Nanobody variants against Zymomonas mobilis gluconolactonase

The target is gluconolactonase from Zymomonas mobilis, an enzyme that hydrolyses gluconolactone. The site addressed by the binder, a nanobody, is built mostly from loops and mixes acidic, basic and aromatic side chains. All complexes described here are computer models, and every outcome is a prediction rather than a measurement.

Target sequence: NGSTIGKITKFSPRLDAILDVSTPIEVIASDIQWSEGPVWVKNGNFLLFSDPPANIMRKWTPDAGVSIFLKPSGHAEPIPAGQFREPGSNGMKVGPDGKIWVADSGTRAIMKVDPVTRQRSVVVDNYKGKRFNSPNDLFFSKSGAVYFTDPPYGLTNLDESDIKEMNYNGVFRLSPDGRLDLIEAGLSRPNGLALSPDETKLYVSNSDRASPNIWVYSLDSNGLPTSRTLLRNFRKEYFDQGLAGLPDGMNIDKQGNLFASAPGGIYIFAPDGECLGLISGNPGQPLSNCCFGEKGQTLFISASHNVVRVRTKTFG

Starting nanobody: QVQLQESGGGLVQPGSSLRLSCAASGFTFSNYWMHWVRQAPGKGPEWVSSISRNGSTTNYETSVKGRFSISRDNPSKTLYLQMNSLRPEDSAVYYCARESGYDRWESKTYYFDYRGQGTQVTVSS

The predicted pose of the binder on its target:
């Protein structure tokens, strides 16, 4: 209640339009095993976030604090021995249908959850007859297409899992009419993703410490990638500076500024690619994902055992 | 100066119970997740259990779940491990440890910046 963590570092005066560096990074939840995948549910004014190793989806409101929204949030109990590192849900977004769409690592599917009844249903669990690895994050286009990532982080032994059916870790696009496209198969650890507001660009993080990159894909009018460029490599931050984290979750504001997890915290990139600032946790504390909520000027951040918030001048 | 001091170990028969304690000093105990780690002779350390700052979240290694119970008393700066239905494979030196970080991505490993001297638990018939 009122505690803060970390700091905000300014790299460019352009940050001043986005947030004040003196703004506190306020702790709103503690005692979480590992926070991930925050999503603001506007209809009802509450935050949901995942605790993937605990297999719990948690709810936060300012008046009631943290409560359990779903348990299990992912794989049904009992969990098959030795098959899952993280049996729970992960990334979440409110879909065009008003339901919570979930990258469900333990169920190995994109799921959706009715926010009133809390009932879960499968949206998609396979590509060409092979089960997904352990979906991690997702992002909607304005038309209702969903992009999602399928790294092996939920599976014991990762790429070498006994239950892994695909020989790649994919990035997929599911169109509103149900067509599923594999749009990238070459990333070792695809994780977070976001679309630019005009939907000409798809950002994808790769969480591999050997290639800790954020990529930018140019998209055609069908929402499919035509080329890619490197936004940033974080090997120096990870290996030389020893900063906590790897490229992970991300989100975007209405002006196209990207808020992206990487070693050191949440980096803020302008649409032209300039890095404007960094929101950091305490030393050794990674910040793994984020979402805008409330009236669009609150950035909620998953910060390992905590969930934190930062007030912004920009709107998400 | 951070100090952690374990006690309560001993020699017991299978099926017995023991309660381990860990006295903490030199830091704000209630600000940290605390853990129990054990190490049998000739083996690497094995994570046993964790407890959140206020005690509301507890986690257990698969082989001890349902038998062991971690708790804390923040006013007295004391961490506890209640061990029931002890088995010979539970024999180890048990350490109380303060969490400093967690690598969730590849290694899924807790990091500890301090731990105590340990207390020996031996379960034999």
């Amino acid at each position: 209640n009122g505690s803060t963590i970390g700091k905000i570092t300014k790299f460019s005066p352009r940050l001043d339009a986005i947030l004040d560096v003196s703004t506190p990074i306020e702790v709103i939840a503690s005692d979480i095993q590992w926070s991930e995948g925050p999503v603001w549910v506007k209809n009802g004014n509450f935050l949901l976030f995942s605790d993937p190793p605990a297999n719990i989806m948690r709810k936060w409101t300012p008046d009631a604090g943290v409560s359990i929204f779903l348990k299990p949030s992912g794989h049904a109990e009992p969990i098959p021995a030795g098959q899952f590192r993280e049996p729970g849900s992960n990334g979440m977004k409110v879909g065009p249908d008003g339901k919570i769409w979930v990258a469900d690592s333990g169920t190995r599917a994109i799921m959706k959850v009715d926010p009133v009844t809390r009932q879960r249903s499968v949206v998609v669990d396979n590509y060409k007859g092979k089960r997904f690895n352990s979906p991690n994050d997702l992002f909607f286009s304005k038309s209702g297409a969903v992009y999602f990532t399928d790294p092996p982080y939920g599976l014991t032994n990762l790429d070498e899992s006994d239950i892994k059916e695909m020989n790649y870790n994919g990035v997929f696009r599911l169109s509103p009419d149900g067509r599923l496209d594999l749009i990238e198969a070459g990333l070792s650890r695809p994780n977070g993703l976001a679309l630019s507001p005009d939907e000409t660009k798809l950002y994808v993080s790769n969480s591999d410490r050997a290639s800790p990159n954020i990529w930018v894909y140019s998209l055609d009018s069908n929402g499919l990638p035509t080329s890619r460029t490197l936004l940033r490599n974080f090997r120096k931050e990870y290996f030389d500076q020893g900063l906590a984290g790897l490229p992970d979750g991300m989100n975007i504001d209405k002006q196209g500024n990207l808020f992206a997890s990487a070693p050191g915290g949440i980096y803020i990139f302008a649409p032209d690619g300039e890095c404007l600032g960094l929101i950091s946790g305490n030393p050794g504390q990674p910040l793994s994902n984020c979402c805008f909520g409330e009236k669009g000027q609150t950035l909620f951040i998953s910060a390992s055992h905590n969930v934190v918030r930062v007030r912004t001048k920009t709107f998400g | 100066q951070v100090q952690l001091q374990e006690s309560g170990g001993g020699l017991v028969q299978p099926g017995s119970s023991l309660r381990l304690s860990c006295a903490a000093s030199g830091f704000t105990f209630s600000n940290y997740w605390m853990h129990w780690v054990r190490q049998a002779p000739g083996k690497g350390p094995e994570w046993v259990s964790s407890i959140s700052r206020n005690g509301s979240t507890t986690n257990y290694e698969t082989s001890v779940k349902g038998r062991f119970s971690i708790s804390r008393d923040n006013p007295s700066k004391t961490l506890y491990l209640q061990m029931n239905s002890l088995r010979p494979e539970d024999s180890a030196v048990y350490y109380c440890a303060r969490e400093s970080g967690y690598d969730r991505w590849e290694s899924k490993t807790y990091y500890f910046d301090y731990r105590g001297q340990g207390t020996q638990v031996t379960v034999s018939s």

Residues are numbered sequentially along each chain, not by an antibody scheme. Initially, the binder's CDR1 and CDR2 loops gather around target D31 and Q33, while CDR3 reaches target W34, R85, Y153 and D248. Each round is compared with the baseline, the best design so far.

In round 1, with W33→Y in CDR1 and N59→L in CDR2, the nanobody is predicted to bind far less readily. Binder W33 rests against target D31, I32, Q33 and H305, and N59 hydrogen-bonds to that same Q33. The variant has no reliable pose. Either the smaller ring or the lost amide could be responsible, and both mutations are dropped.

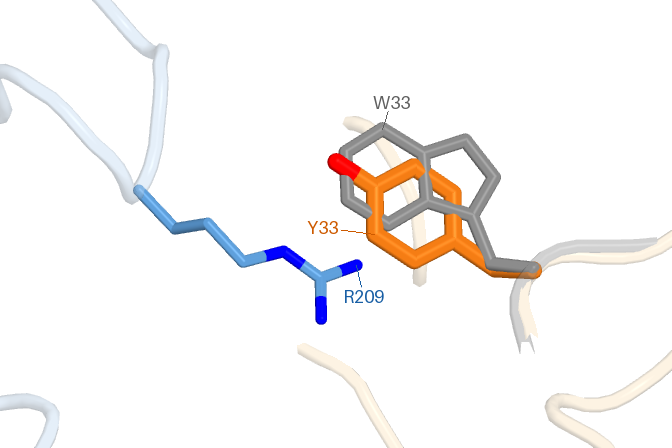
W33→Y near target R209, with the earlier binder overlaid on the new pose, the old side chain gray, the new orange and the target blue. Dashes in these pictures mark polar contacts in a single prediction; a bond that most other predictions lack is treated as absent in the text.

In round 2, S56→R in CDR2 lowers predicted affinity relative to the baseline. The serine only grazes target D31, and arginine finds no lasting partner. Elsewhere, binder W33 gains a hydrogen bond to target H305, but binder S52 and E106 lose theirs to target D31 and Y153, suggesting an indirect cost. Serine stays.

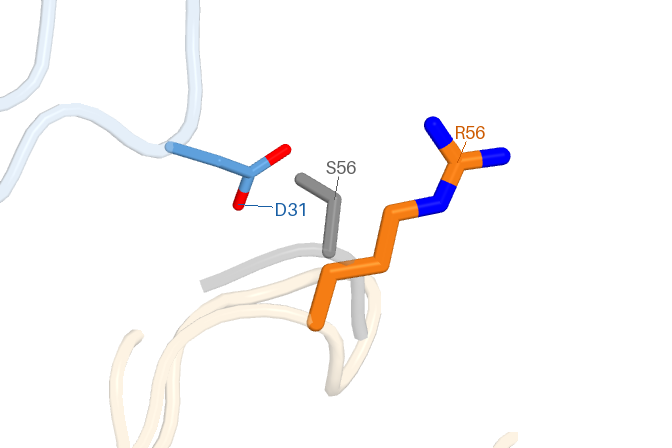
S56→R, shown with target D31.

When round 3 introduces N54→S in CDR2 and K108→Q in CDR3, modelled binding is greatly improved. Serine keeps the asparagine's hydrogen bonds to target D31 without its packing. Glutamine lies against target R85 as lysine does, but bonds to its side chain instead of its backbone. Removing a positive charge beside an arginine may help, although neither mutation is tested alone. Both enter the baseline.

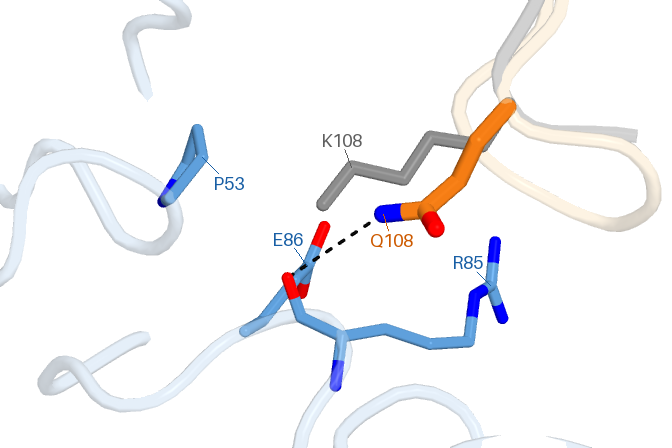
K108→Q with target P53, R85 and E86.

The E106→Y change in round 4 severely hurts predicted binding. This CDR3 glutamate forms a salt bridge with target R189, which a bulky, neutral ring cannot replace. That loss may explain why the variant cannot be placed with confidence, and the baseline stands.

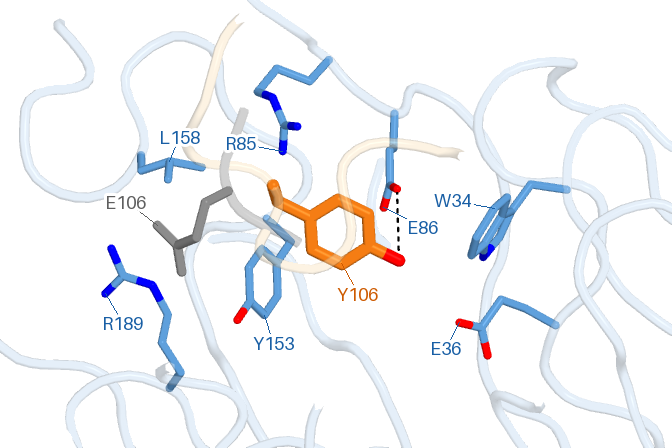
E106→Y with target residues including R85, Y153 and R189.

Incorporating S54→N in CDR2 and Y110→H in CDR3 in round 5 is expected to reduce affinity sharply. Binder S54 hydrogen-bonds to target D31, whereas Y110 has no stable contact in this baseline. The variant's pose is uncertain, and the contacts do not explain so large a loss. Neither mutation is kept.

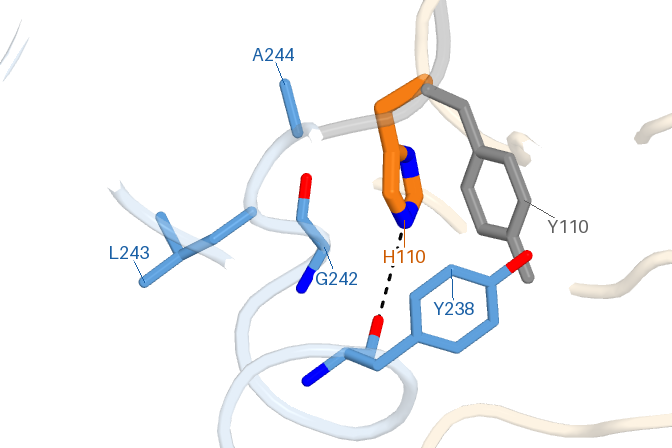
Y110→H near target Y238 and L243, with the earlier binder overlaid on the new pose.

Round 6 sets W105→F against the baseline, and computed binding is about equivalent. This CDR3 tryptophan touches target W34, Y153, G245, L246, D248 and P286, and hydrogen-bonds to D248. Phenylalanine gives up that bond and the W34 and P286 contacts, but adds target S207 and keeps a main-chain bond to target R85. A smaller ring apparently suffices, though the baseline is unchanged.

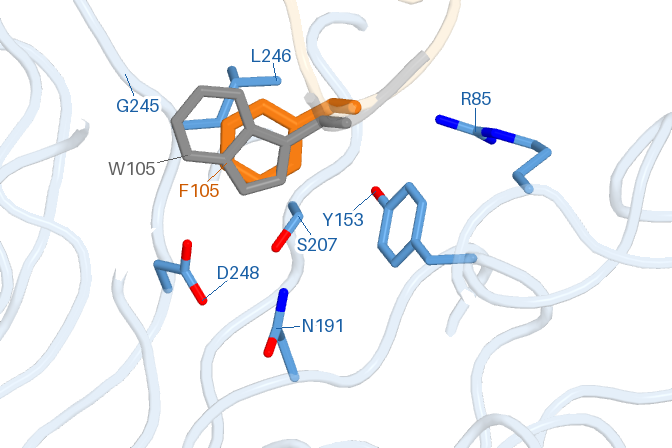
W105→F with target Y153, S207, L246 and D248.

Carrying W105→D in round 7, the nanobody is predicted to bind far less readily. No dependable pose emerges, plausibly because aspartate removes the aromatic surface and brings a negative charge toward target D248. The mutation is discarded.

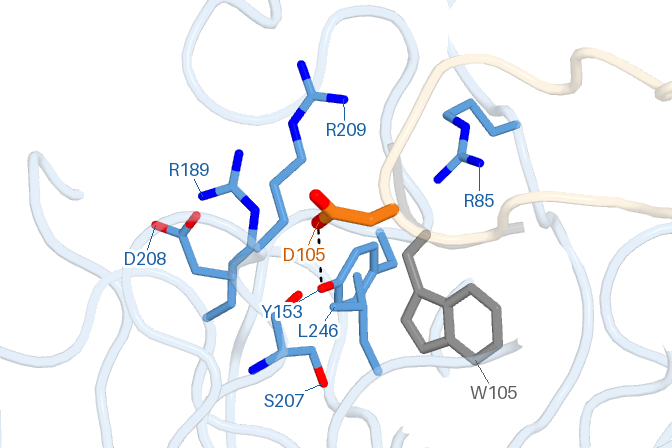
W105→D with target residues including Y153, R189 and D208.

In round 8, W105→Y slightly raises predicted affinity over the baseline. Tyrosine touches the same target residues as phenylalanine while hydrogen-bonding to D248 as tryptophan does. That combination may account for the small gain, and Y105 is carried forward.

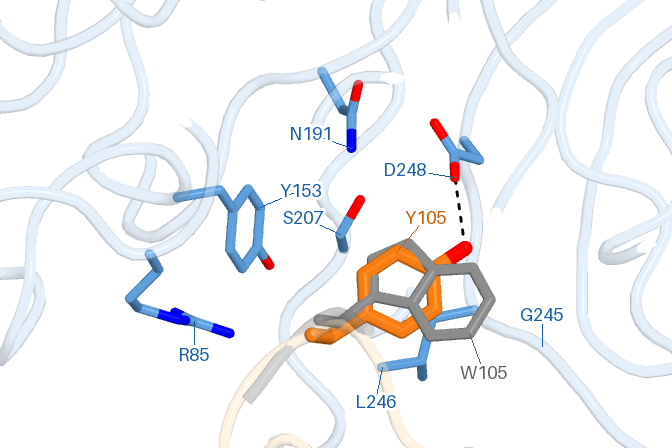
W105→Y with target Y153, S207, L246 and D248.

When Y102→D is introduced into CDR3 in round 9, modelled binding is greatly weakened. The tyrosine leans on target W34, while the aspartate variant has no trustworthy placement. A short, charged side chain is probably a poor partner for the indole ring, and tyrosine remains.

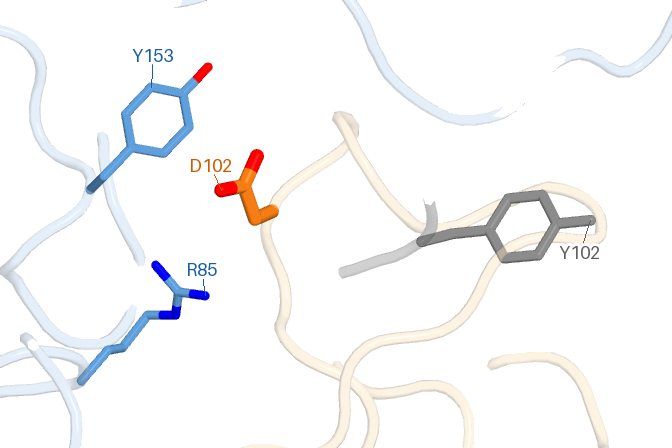
Y102→D near target R85 and Y153, with the earlier binder overlaid on the new pose.

The R104→K change in round 10 badly hurts predicted binding. This CDR3 arginine lies against target W34 and forms salt bridges with target E36 and E86. Lysine preserves the charge yet yields no reliable pose, suggesting that the broad guanidinium group is needed to engage both acids. Arginine is retained.

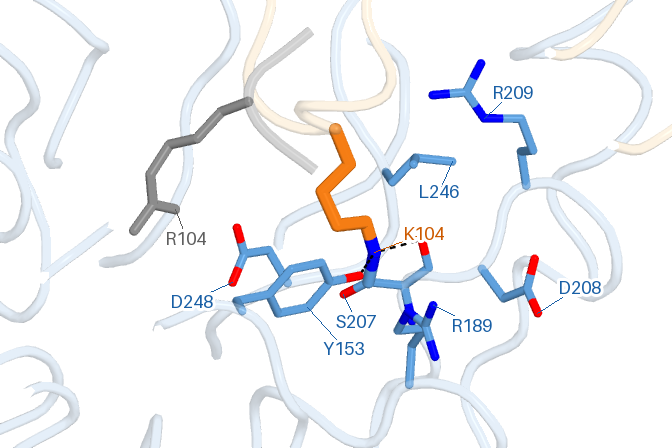
R104→K with target residues including Y153, D208 and D248.

Incorporating T57→Y into CDR2 in round 11 probably reduces predicted affinity. Threonine hydrogen-bonds to the backbone of target D31, whereas tyrosine bonds to target Q33 and rests on Q33 and A54. The new contacts may not repay the lost backbone bond, and the baseline holds.

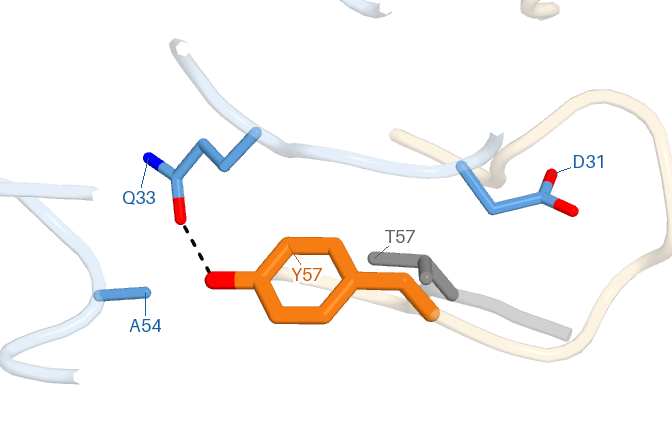
T57→Y with target D31, Q33 and A54.

Round 12 compares S50→I with the baseline, and computed binding is far better. This CDR2 serine has no persistent contact, but the larger, nonpolar isoleucine reaches target Q33. Binder T57 and N59 gain hydrogen bonds to target R58 and the P53 backbone, and binder K65 forms a salt bridge with target E77. Meanwhile, binder R104 and Y105 lose their main-chain bonds to target R85, and R104 its packing against target E36. The gain may therefore reflect a resettled interface as well as local packing. I50 joins the baseline.

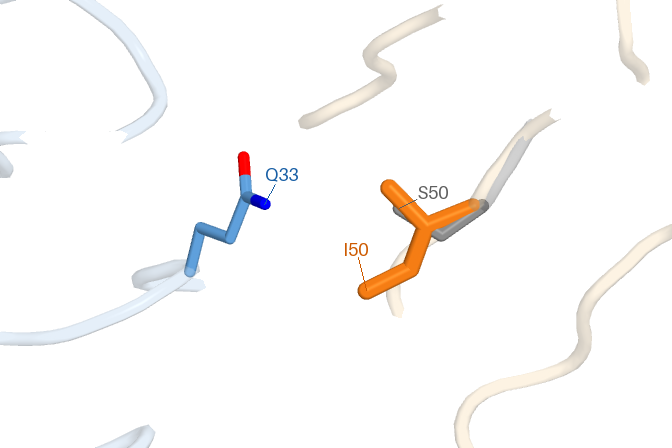
S50→I near target Q33, with the earlier binder overlaid on the new pose.

With E106→D in round 13, the nanobody is predicted to bind less readily. In this baseline the glutamate forms a salt bridge with target R209 and bonds to its backbone. Aspartate keeps the bridge but loses that bond, and binder R53, S54 and T57 each lose a hydrogen bond too. Despite some new contacts, including one to target R85, the shorter acid seems to fit less well and is not kept.

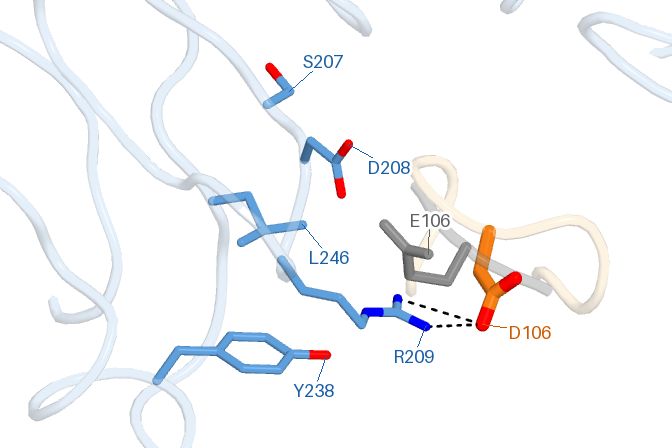
E106→D with target S207, D208 and R209.

In round 14, W33→D lowers predicted affinity far below the baseline. Aspartate removes the broad ring covering target D31, I32, Q33 and H305, and the pose becomes uncertain. Lost packing and repulsion from D31 are both plausible causes, and tryptophan stays.

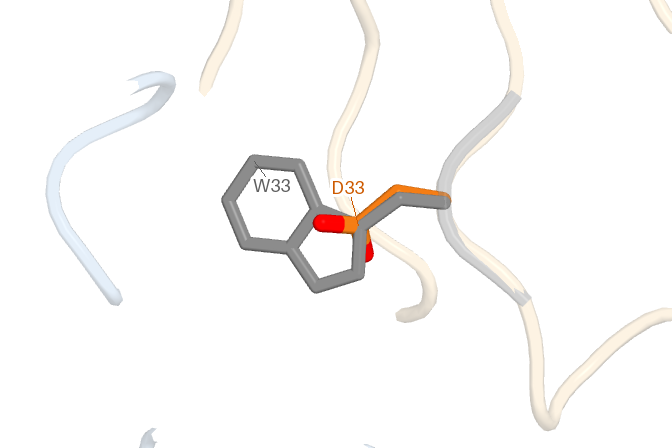
W33→D, with the earlier binder overlaid on the new pose.

The best design is that of round 12, which carries S50→I, N54→S, W105→Y and K108→Q and is predicted to bind far better than the start.

Final nanobody: QVQLQESGGGLVQPGSSLRLSCAASGFTFSNYWMHWVRQAPGKGPEWVSIISRSGSTTNYETSVKGRFSISRDNPSKTLYLQMNSLRPEDSAVYYCARESGYDRYESQTYYFDYRGQGTQVTVSS

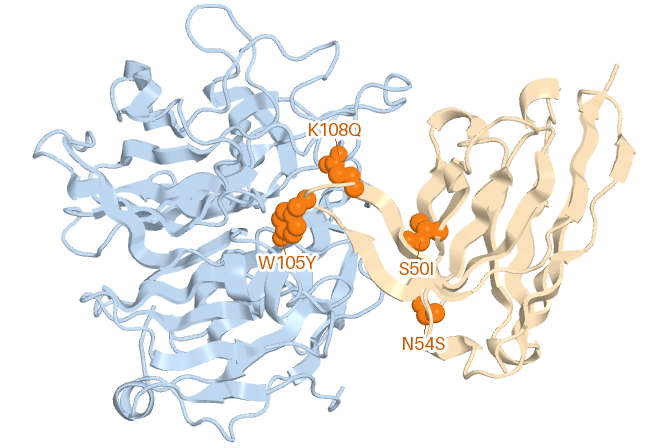
The final complex, with the target pale blue, the binder pale orange and the mutated side chains as orange spheres.

Around target D31 and Q33, the predictions favor a binder with tryptophan at 33, isoleucine at 50 and small hydrogen-bonding side chains at 52 and probably 57. Binder S54 and Q108 are favored as a pair. In CDR3, the predictions favor tyrosine at 102 against target W34, arginine at 104 for target E36 and E86, an aromatic ring at 105, with tyrosine slightly ahead, and glutamate at 106 to reach a target arginine. They argue against aspartate at binder positions 33, 102 and 105, arginine at 56 and tyrosine at 106, and against even the charge-preserving substitutions R104→K and E106→D.